The target is an N-acetyltransferase.

Target sequence: MQNEAKASKPYVRLATRKDTFELAPRLRQEDVEEVFHSSGMPPELALRFSLAVSNIAYAVVWRGQVIALFGIAGQLTWGEEGATGFPWMLASEELPLIRKSFLRECRGYVEGWLEAHDELEGYAWAENQVHIQWLRWLGFTIDPPVPFGINDQPFQRFYLRKEDHHV

Starting binder: MSLFRNLTAEERELFDEALDEAFEEVRELLKEYSAGSSSSGREVMQEIYDIMYEFYQEFEEYFESR

The predicted pose of the binder on its target:
């Protein structure tokens, strides 16, 4: 009997606008609520917003379906003082099924972004624990909650500075 | 969610183009802040989300009122 691991291996490619339409109806509930509390947008517009403001964005494809989109906004400037990047990720409930493969690759993207930016920063809804656990695993520092977004819900600033980054 | 419920294909394309242009304006604000501002990321991100919320609300009001 063949091992199905080869046939089910995820891959990453550049994101397209069509990917936002594919992922939106399958966005995990925690991400749906986070985007609503941040901007009031439905999933389709939140995904398009994230893609449109990004310098670069990627799709995670598994078994013929887009199961996550991620990327980074901000100025991409090598060696310029004060550069801040704003990474983001929105995913379906299927992302944990490829956790091992994708988490390792995510660390590589974070390392690459720290070569172009002095700091990575963003805000995660405090009740989106799936999102916060991924950020902690990637090495981000998570601040205490503050009111944020259009509904003043508790969000936690996350950040990672180049000089503080270590494995 | 009623975002596209009553839009024709042509109206949807026009909305999509206008929204993408608004997103590009927000993208440029992020790039300017990222490149040299000492302002907090909290303030910038809050401003951006407020702008997008207001745009989305104006869209809903316009198309719901037709």
């Amino acid at each position: 009997m063949q091992n199905e691991a080869k046939a089910s291996k995820p891959y990453v490619r550049l994101a397209t606008r069509k990917d936002t339409f594919e992922l939106a109806p399958r966005l995990r509930q925690e991400d749906v609520e986070e985007v609503f509390h941040s901007s009031g947008m439905p999933p389709e517009l939140a995904l398009r917003f994230s893609l449109a403001v990004s310098n670069i964005a990627y799709a995670v494809v598994w078994r013929g379906q887009v199961i996550a989109l991620f990327g980074i906004a901000g100025q991409l400037t090598w060696g310029e003082e004060g550069a801040t990047g704003f990474p983001w990720m929105l995913a379906s409930e299927e992302l944990p099924l490829i956790r091992k493969s994708f988490l390792r690759e995510c660390r590589g993207y974070v390392e690459g972004w720290l070569e172009a930016h002095d700091e990575l920063e963003g805000y995660a809804w405090a009740e989106n624990q799936v999102h916060i656990q991924w950020l902690r695993w990637l090495g981000f520092t998570i601040d205490p909650p503050v009111p944020f977004g259009i509904n003043d819900q508790p969000f936690q600033r996350f950040y990672l500075r180049k000089e503080d980054h270590h494995v | 969610m009623s975002l596209f419920r009553n839009l024709t294909a042509e109206e949807r394309e026009l909305f999509d183009e206008a929204l993408d242009e608004a997103f590009e304006e927000v993208r440029e604000l992020l790039k300017e802040y990222s490149a040299g501002s000492s302002s907090s990321g909290r303030e910038v991100m809050q401003e951006i989300y407020d702008i997008m919320y207001e745009f989305y609300q104006e869209f809903e009001e316009y198309f719901e009122s037709r």

All structures here are computed, and each outcome reflects a prediction about the interface, not a measured affinity.

The first mutant of the binder is Glu24→Leu + Tyr56→Asp. Glu24, in the first helix, has no stable contact, while Tyr56, in the second, rests on target Pro42 and Leu45. Predicted affinity falls below that of the starting design, which remains the current lead. Neither new residue holds a contact. A short, charged aspartate is probably a poor replacement for a ring covering nonpolar surface.

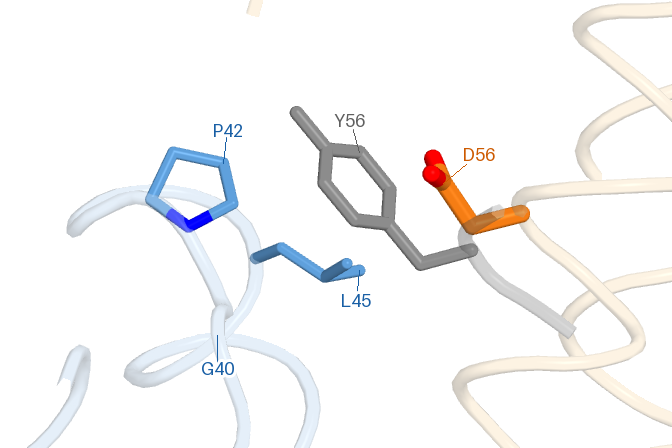
Tyr56→Asp beside target Gly40, Pro42 and Leu45, with the old side chain gray, the new one orange and target residues blue. The close-ups each come from a single predicted structure, whose polar contacts are dashed; the discussion ignores those that don't recur across predictions.

Next comes Arg27→Gln + Gly41→Asn + Ile48→Val. Arg27 lies against target Val53, Gly41 grazes target Glu121 and Tyr123, and Ile48 meets target Phe49. Benchmarked against the current lead, this mutant ranks lower for predicted binding. Gln27 hydrogen-bonds to the target's Val53 backbone, Asn41 does so to target Glu121, and Val48 keeps its contact. However, binder Ser34 loses a backbone bond to target Thr84, and binder Tyr49 leaves target Phe49. New hydrogen bonds need not repay losses elsewhere.

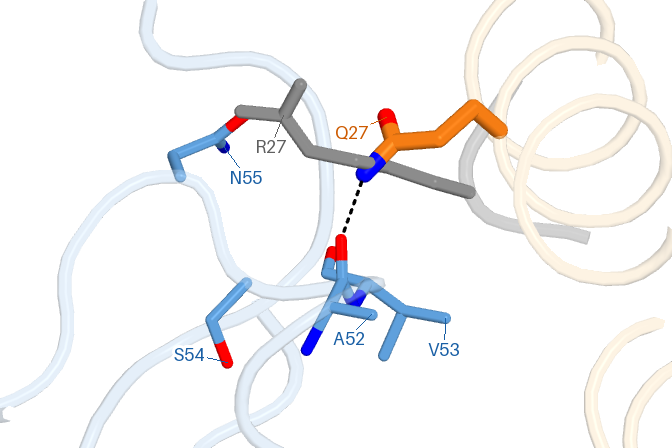
Arg27→Gln near target Ala52, Val53, Ser54 and Asn55.

In Phe4→Tyr + Gln46→Ile + Met52→Tyr, the original residues touch target Glu44, the target's Gly149 backbone, and target Met41 and Phe49, respectively. Modelled binding worsens sharply, and the mutant cannot be placed reliably on the target. Isoleucine cannot make glutamine's side-chain hydrogen bond, and tyrosine may crowd the space of a flexible methionine, but neither explanation is tested alone.

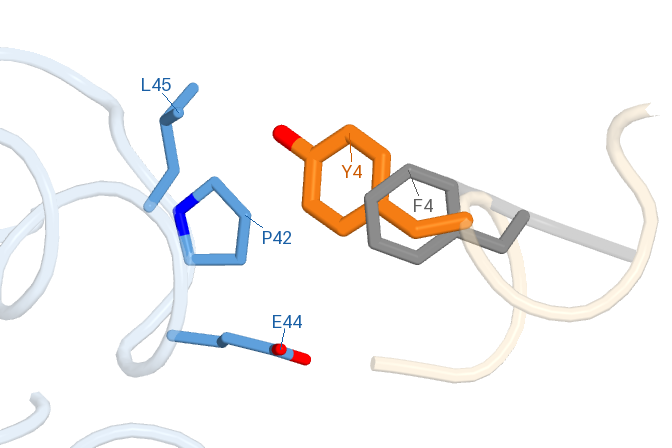
Phe4→Tyr near target Pro42, Glu44 and Leu45.

Consider Met1→Arg + Phe4→Ile + Gly41→Ala. In the binder's opening loop, Met1 brushes target Pro42 and Phe4 leans on target Glu44; Gly41 just reaches target Glu121 and Tyr123. The mutant is predicted to bind about as well as the current lead, which stays. Arg1 finds no lasting partner, Ile4 touches lightly, and Ala41 settles against target Glu121. Position 4 apparently does not need a ring.

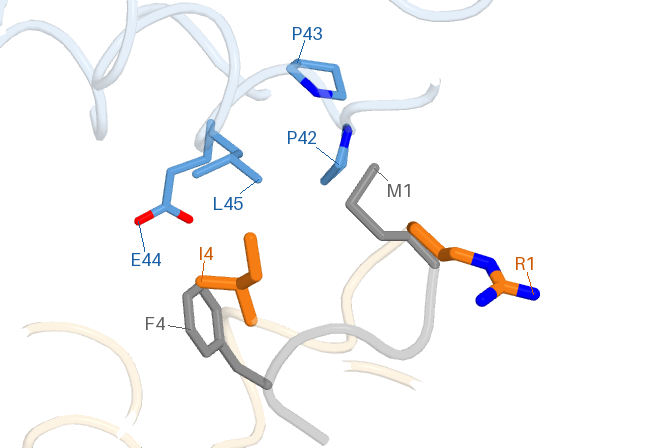
Phe4→Ile and Met1→Arg near target Pro42, Pro43, Glu44 and Leu45.

Val26→Tyr + Leu30→Lys + Tyr49→Lys spans both helices. Val26 contacts target Phe49 and Val53; Leu30 contacts target Val53, Ala73 and Phe86; Tyr49 contacts target Ser38, Ser39, Phe49 and Phe148. Predicted affinity is greatly diminished, and no dependable pose emerges. Burying charge is costly, so lysines facing this largely nonpolar surface are plausible causes, as is the added bulk at position 26.

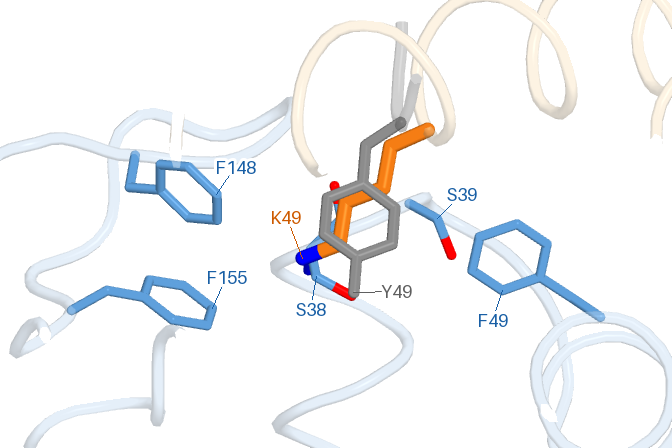
Tyr49→Lys, with the mutant laid onto the earlier design's pose, near target Ser38, Ser39, Phe49, Phe148 and Phe155.

Leu30→Met + Tyr33→Leu replaces two first-helix residues that share target Phe86, with Leu30 also reaching target Val53 and Ala73. This mutant ranks about level with the current lead in predicted binding and is not adopted. Both new side chains still meet target Phe86, although Met30 gives up the other partners. This patch seems to accept different hydrophobic shapes.

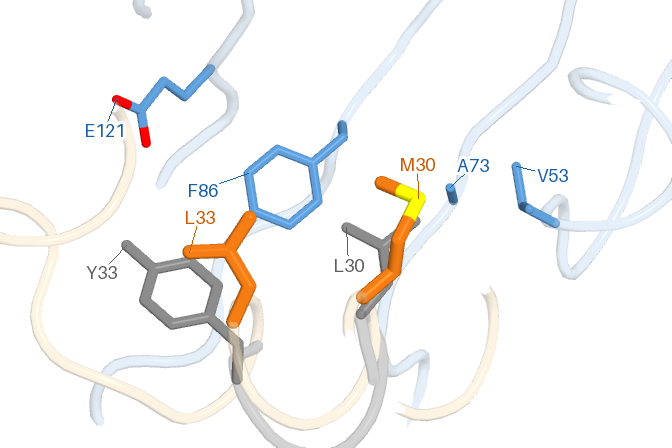
Leu30→Met and Tyr33→Leu near target Val53, Ala73, Phe86 and Glu121.

Met45→Lys + Tyr53→Leu alters the second helix, where Met45 lies against target Phe86 and Phe148, and Tyr53 against target Ser39 and Ile150. Modelled binding worsens, and the pose becomes too uncertain to read. Lysine resembles methionine in length but would bring a charge to an aromatic patch, a likely penalty. The loss of the ring at position 53 may also matter.

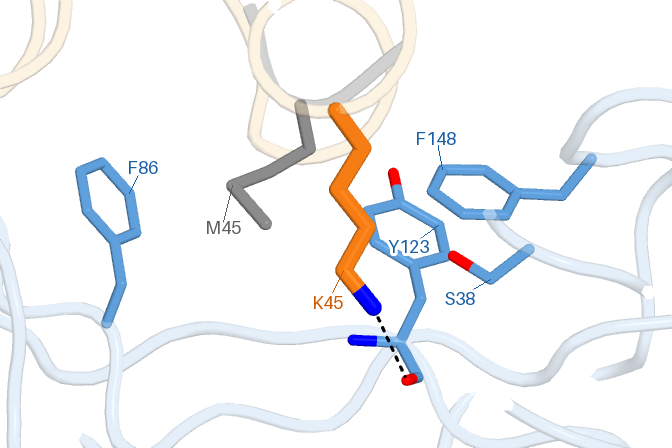
Met45→Lys near target Ser38, Phe86, Tyr123 and Phe148.

Now take Arg5→Asn + Tyr53→His. Arg5 is a loop residue without a regular partner, and Tyr53 sits on target Ser39 and Ile150. The mutant is expected to bind more tightly and becomes the current lead. His53 keeps both contacts and adds a hydrogen bond to the target's Ser39 backbone, while Asn5 stays unengaged. Binder Leu19 and Ala22 also reach target Phe49, though binder Asp20 loses its salt bridges. A compact ring that both packs and hydrogen-bonds plausibly suits this partly polar site, but its effect is not isolated.

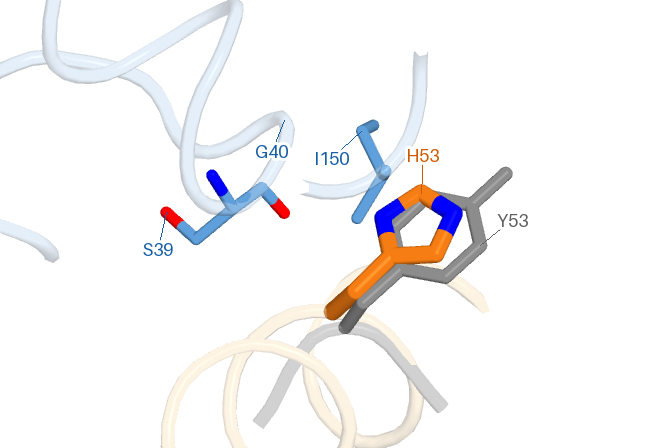
Tyr53→His near target Ser39, Gly40 and Ile150.

The next mutant is Arg27→Ala + Phe55→Tyr. In the current lead, Arg27 bonds to the target's Ala52 backbone and lies along target Val53, while Phe55 covers target Leu45. Predicted affinity is diminished. Neither replacement maintains a contact. Alanine lacks arginine's reach and hydrogen-bond donors, and tyrosine's hydroxyl may be unwelcome beside a leucine.

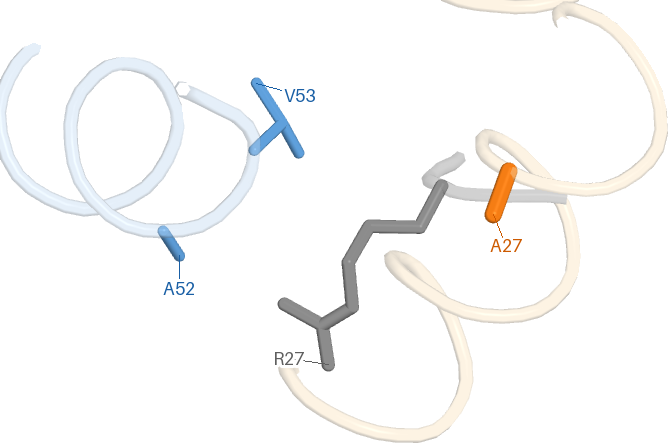
Arg27→Ala near target Ala52 and Val53.

Phe23→Glu + Met52→Phe changes two residues flanking target Phe49. Phe23 also touches target Arg48 and Ala52, and Met52 touches target Ser39 and Met41. Against the current lead, the mutant ranks lower for predicted binding. Glu23 remains on target Phe49 and Ala52 but forms no salt bridge with target Arg48, and Phe52 loses target Ser39. A carboxylate left unpaired on nonpolar surface is the likelier liability.

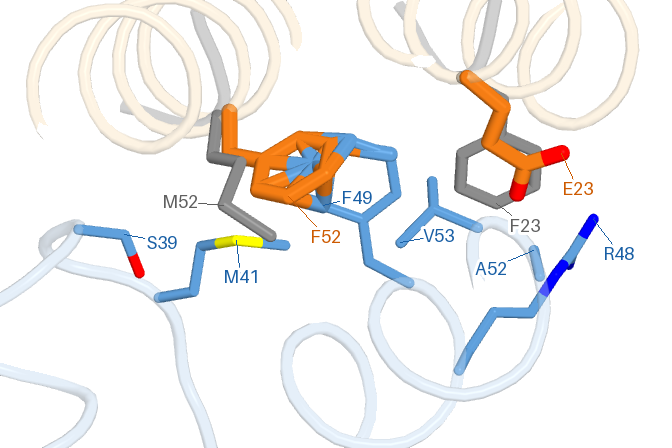
Phe23→Glu and Met52→Phe near target Ser39, Met41, Arg48, Phe49, Ala52 and Val53.

In Phe4→Leu + Leu19→Phe + Ala35→Glu, Phe4 only skims target Glu44, Leu45 and Arg48, Leu19 contacts target Phe49, and Ala35 has no stable partner. Modelled binding improves, and this becomes the current lead. Phe19 spreads across target Arg48, Phe49 and Ala52, while binder Phe23 trades target Arg48 and Phe49 for Val53. Leu4 touches only lightly and Glu35 makes no lasting contact. The broader coverage at position 19 is thus the most plausible contributor, though the substitutions arrive together.

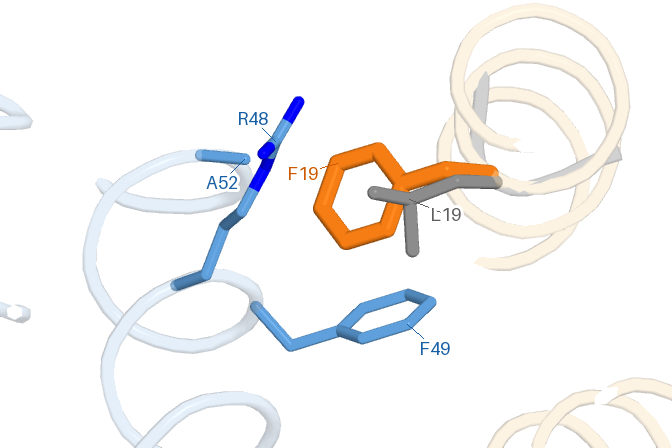
Leu19→Phe near target Arg48, Phe49 and Ala52.

Phe15→Leu + Arg42→Phe follows. Phe15 contacts target Leu45. Arg42 lies on target Tyr123, Val146 and Phe148 and hydrogen-bonds to the target's Pro147 backbone. The mutant is predicted to bind more tightly and takes over as the current lead. Leu15 keeps its partner, and Phe42 sits against target Tyr123 and Phe148 without the hydrogen bond. Binder Leu4 now engages target Pro42 and Leu45, and binder Arg12 forms a salt bridge with target Glu44. A neutral ring may suit the aromatic patch better than arginine, and the smaller Leu15 may let its neighbors approach.

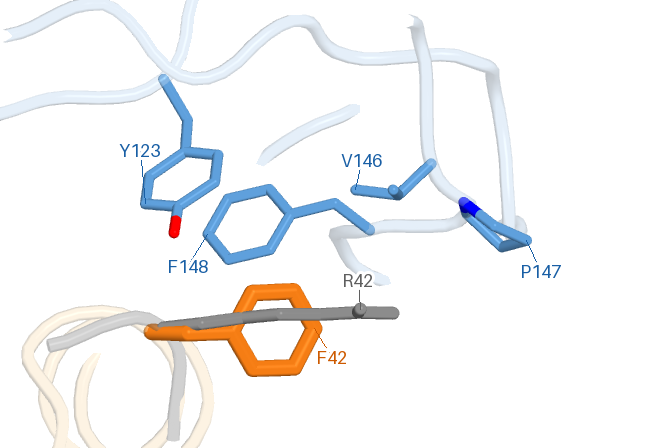
Arg42→Phe near target Tyr123, Val146, Pro147 and Phe148.

Phe19→Gln + Leu30→Phe moves a ring along the first helix. Phe19 covers target Arg48 and Phe49, whereas Leu30 now only grazes target Val53. Predicted affinity drops relative to the current lead. Phe30 reaches target Val53, Ala73, Gly74 and Phe86, but Gln19 makes only faint contact, and the new contacts of binder Leu4 and Arg12 disappear. Packing at position 30 apparently cannot replace what is lost nearer the binder's N-terminus.

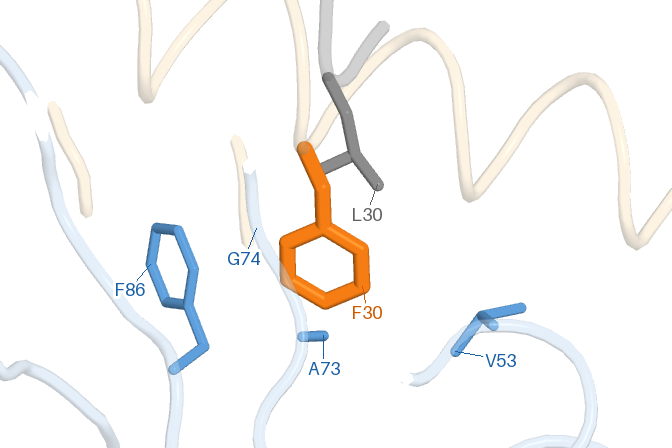
Leu30→Phe, with the old binder laid onto the new pose, near target Val53, Ala73, Gly74 and Phe86.

Phe19→Trp + Gly41→Tyr enlarges both the ring on target Arg48 and Phe49 and a glycine that brushes target Phe86 and Glu121. This mutant ranks far below the current lead for predicted binding. Trp19 adds target Leu45, and Tyr41 meets target Phe86, which binder Met45 loses. Binder Asp20 gives up its salt bridge with target Arg48, and binder Arg12 comes close to that same positive charge. Either bulky residue could be pushing the helices out of their favored fit.

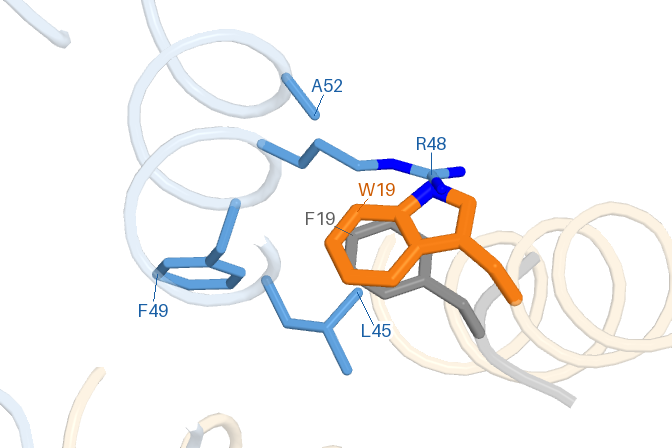
Phe19→Trp near target Leu45, Arg48, Phe49 and Ala52.

In Ser34→Ala + Tyr49→Ala, Ser34 has no persistent contact in the current lead, while Tyr49 touches target Ser38, Ser39 and Phe148. Modelled binding holds about level, and the current lead is kept. Ala49 retains only target Ser39, while binder Ala34 and Tyr33 pick up target Gln75. Either the large ring contributes less than its contacts suggest, or the gains offset its loss.

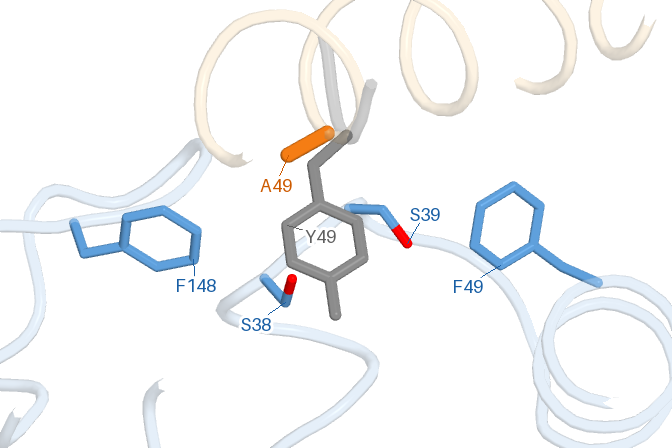
Tyr49→Ala near target Ser38, Ser39, Phe49 and Phe148.

Next is Leu4→Arg + Arg12→Ile + Tyr33→Arg. Leu4 lies on target Pro42, Glu44 and Leu45, Arg12 pairs with target Glu44, and Tyr33 has no firm contact. The mutant is expected to bind far more weakly than the current lead. Arg4 merely brushes target Glu44, and the other replacements find no partner. Binder Asp20 also loses target Arg48, and binder Phe55 loses target Leu45. Removing hydrophobic cover and a salt bridge together probably loosens this end of the interface.

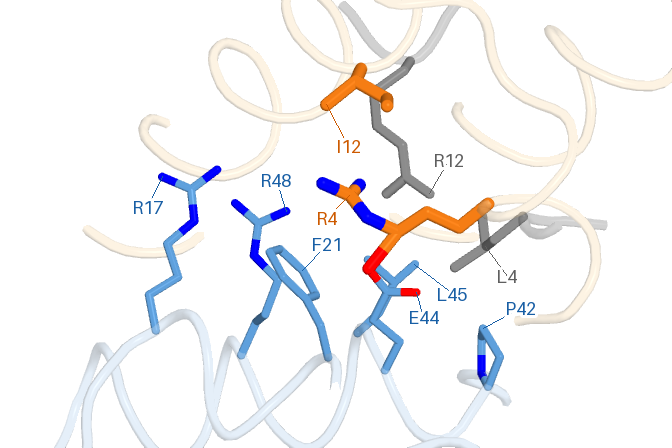
Leu4→Arg and Arg12→Ile near target Arg17, Phe21, Pro42, Glu44, Leu45 and Arg48.

Phe19→Ala + Ile48→Lys changes two residues that contact target Phe49, with Phe19 also covering target Arg48. Predicted affinity is diminished, so the current lead stands. Ala19 hardly reaches target Arg48, and Lys48 still touches target Phe49 but brings a charge to it. Binder Asp20 again loses its salt bridge, and binder Arg12 nears target Arg48. Both the missing ring and the added charge could contribute.

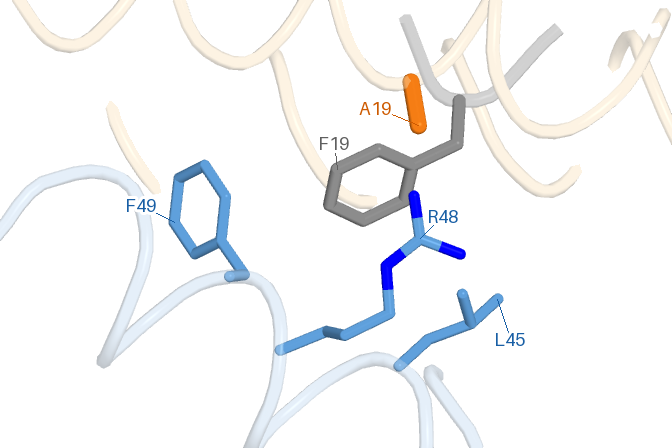
Phe19→Ala near target Leu45, Arg48 and Phe49.

The best design overall carries Phe4→Leu + Arg5→Asn + Phe15→Leu + Leu19→Phe + Ala35→Glu + Arg42→Phe + Tyr53→His. Its predicted binding is far better than the starting design's, and its interface is modelled with confidence.

Final binder: MSLLNNLTAEERELLDEAFDEAFEEVRELLKEYSEGSSSSGFEVMQEIYDIMHEFYQEFEEYFESR

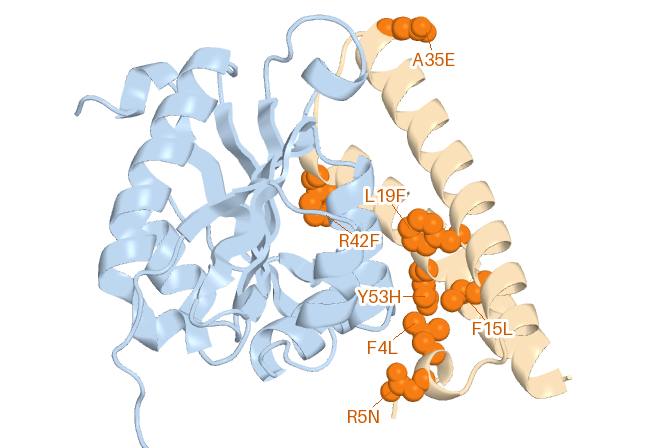
The final complex, with the target pale blue, the binder pale orange and side chains that differ from the start as orange spheres.

The predictions favor hydrophobic cover over the target helix bearing Leu45 and Phe49. Binder Phe19, Phe23, Val26, Ile48 and Met52 surround target Phe49, while Leu4, Leu15, Phe55 and Tyr56 cover target Leu45. Phenylalanine looks the best fit among the residues tried at position 19, although each came with other substitutions. The aromatic patch of target Phe86, Tyr123 and Phe148 appears to prefer neutral partners, here binder Phe42 and Met45.

Polar groups are favored where they have a definite partner: binder Arg12 with target Glu44, binder Asp16 and Asp20 with target Arg48, and binder Gln46 with the target's Gly149 backbone. Histidine at binder position 53 suits target Ser39 and Ile150, while positions 30, 33 and 49 tolerate some nonpolar alternatives. The predictions argue against charges on the hydrophobic face, against enlarging positions 19 and 41 together, and against trading established packing and salt bridges for new contacts elsewhere.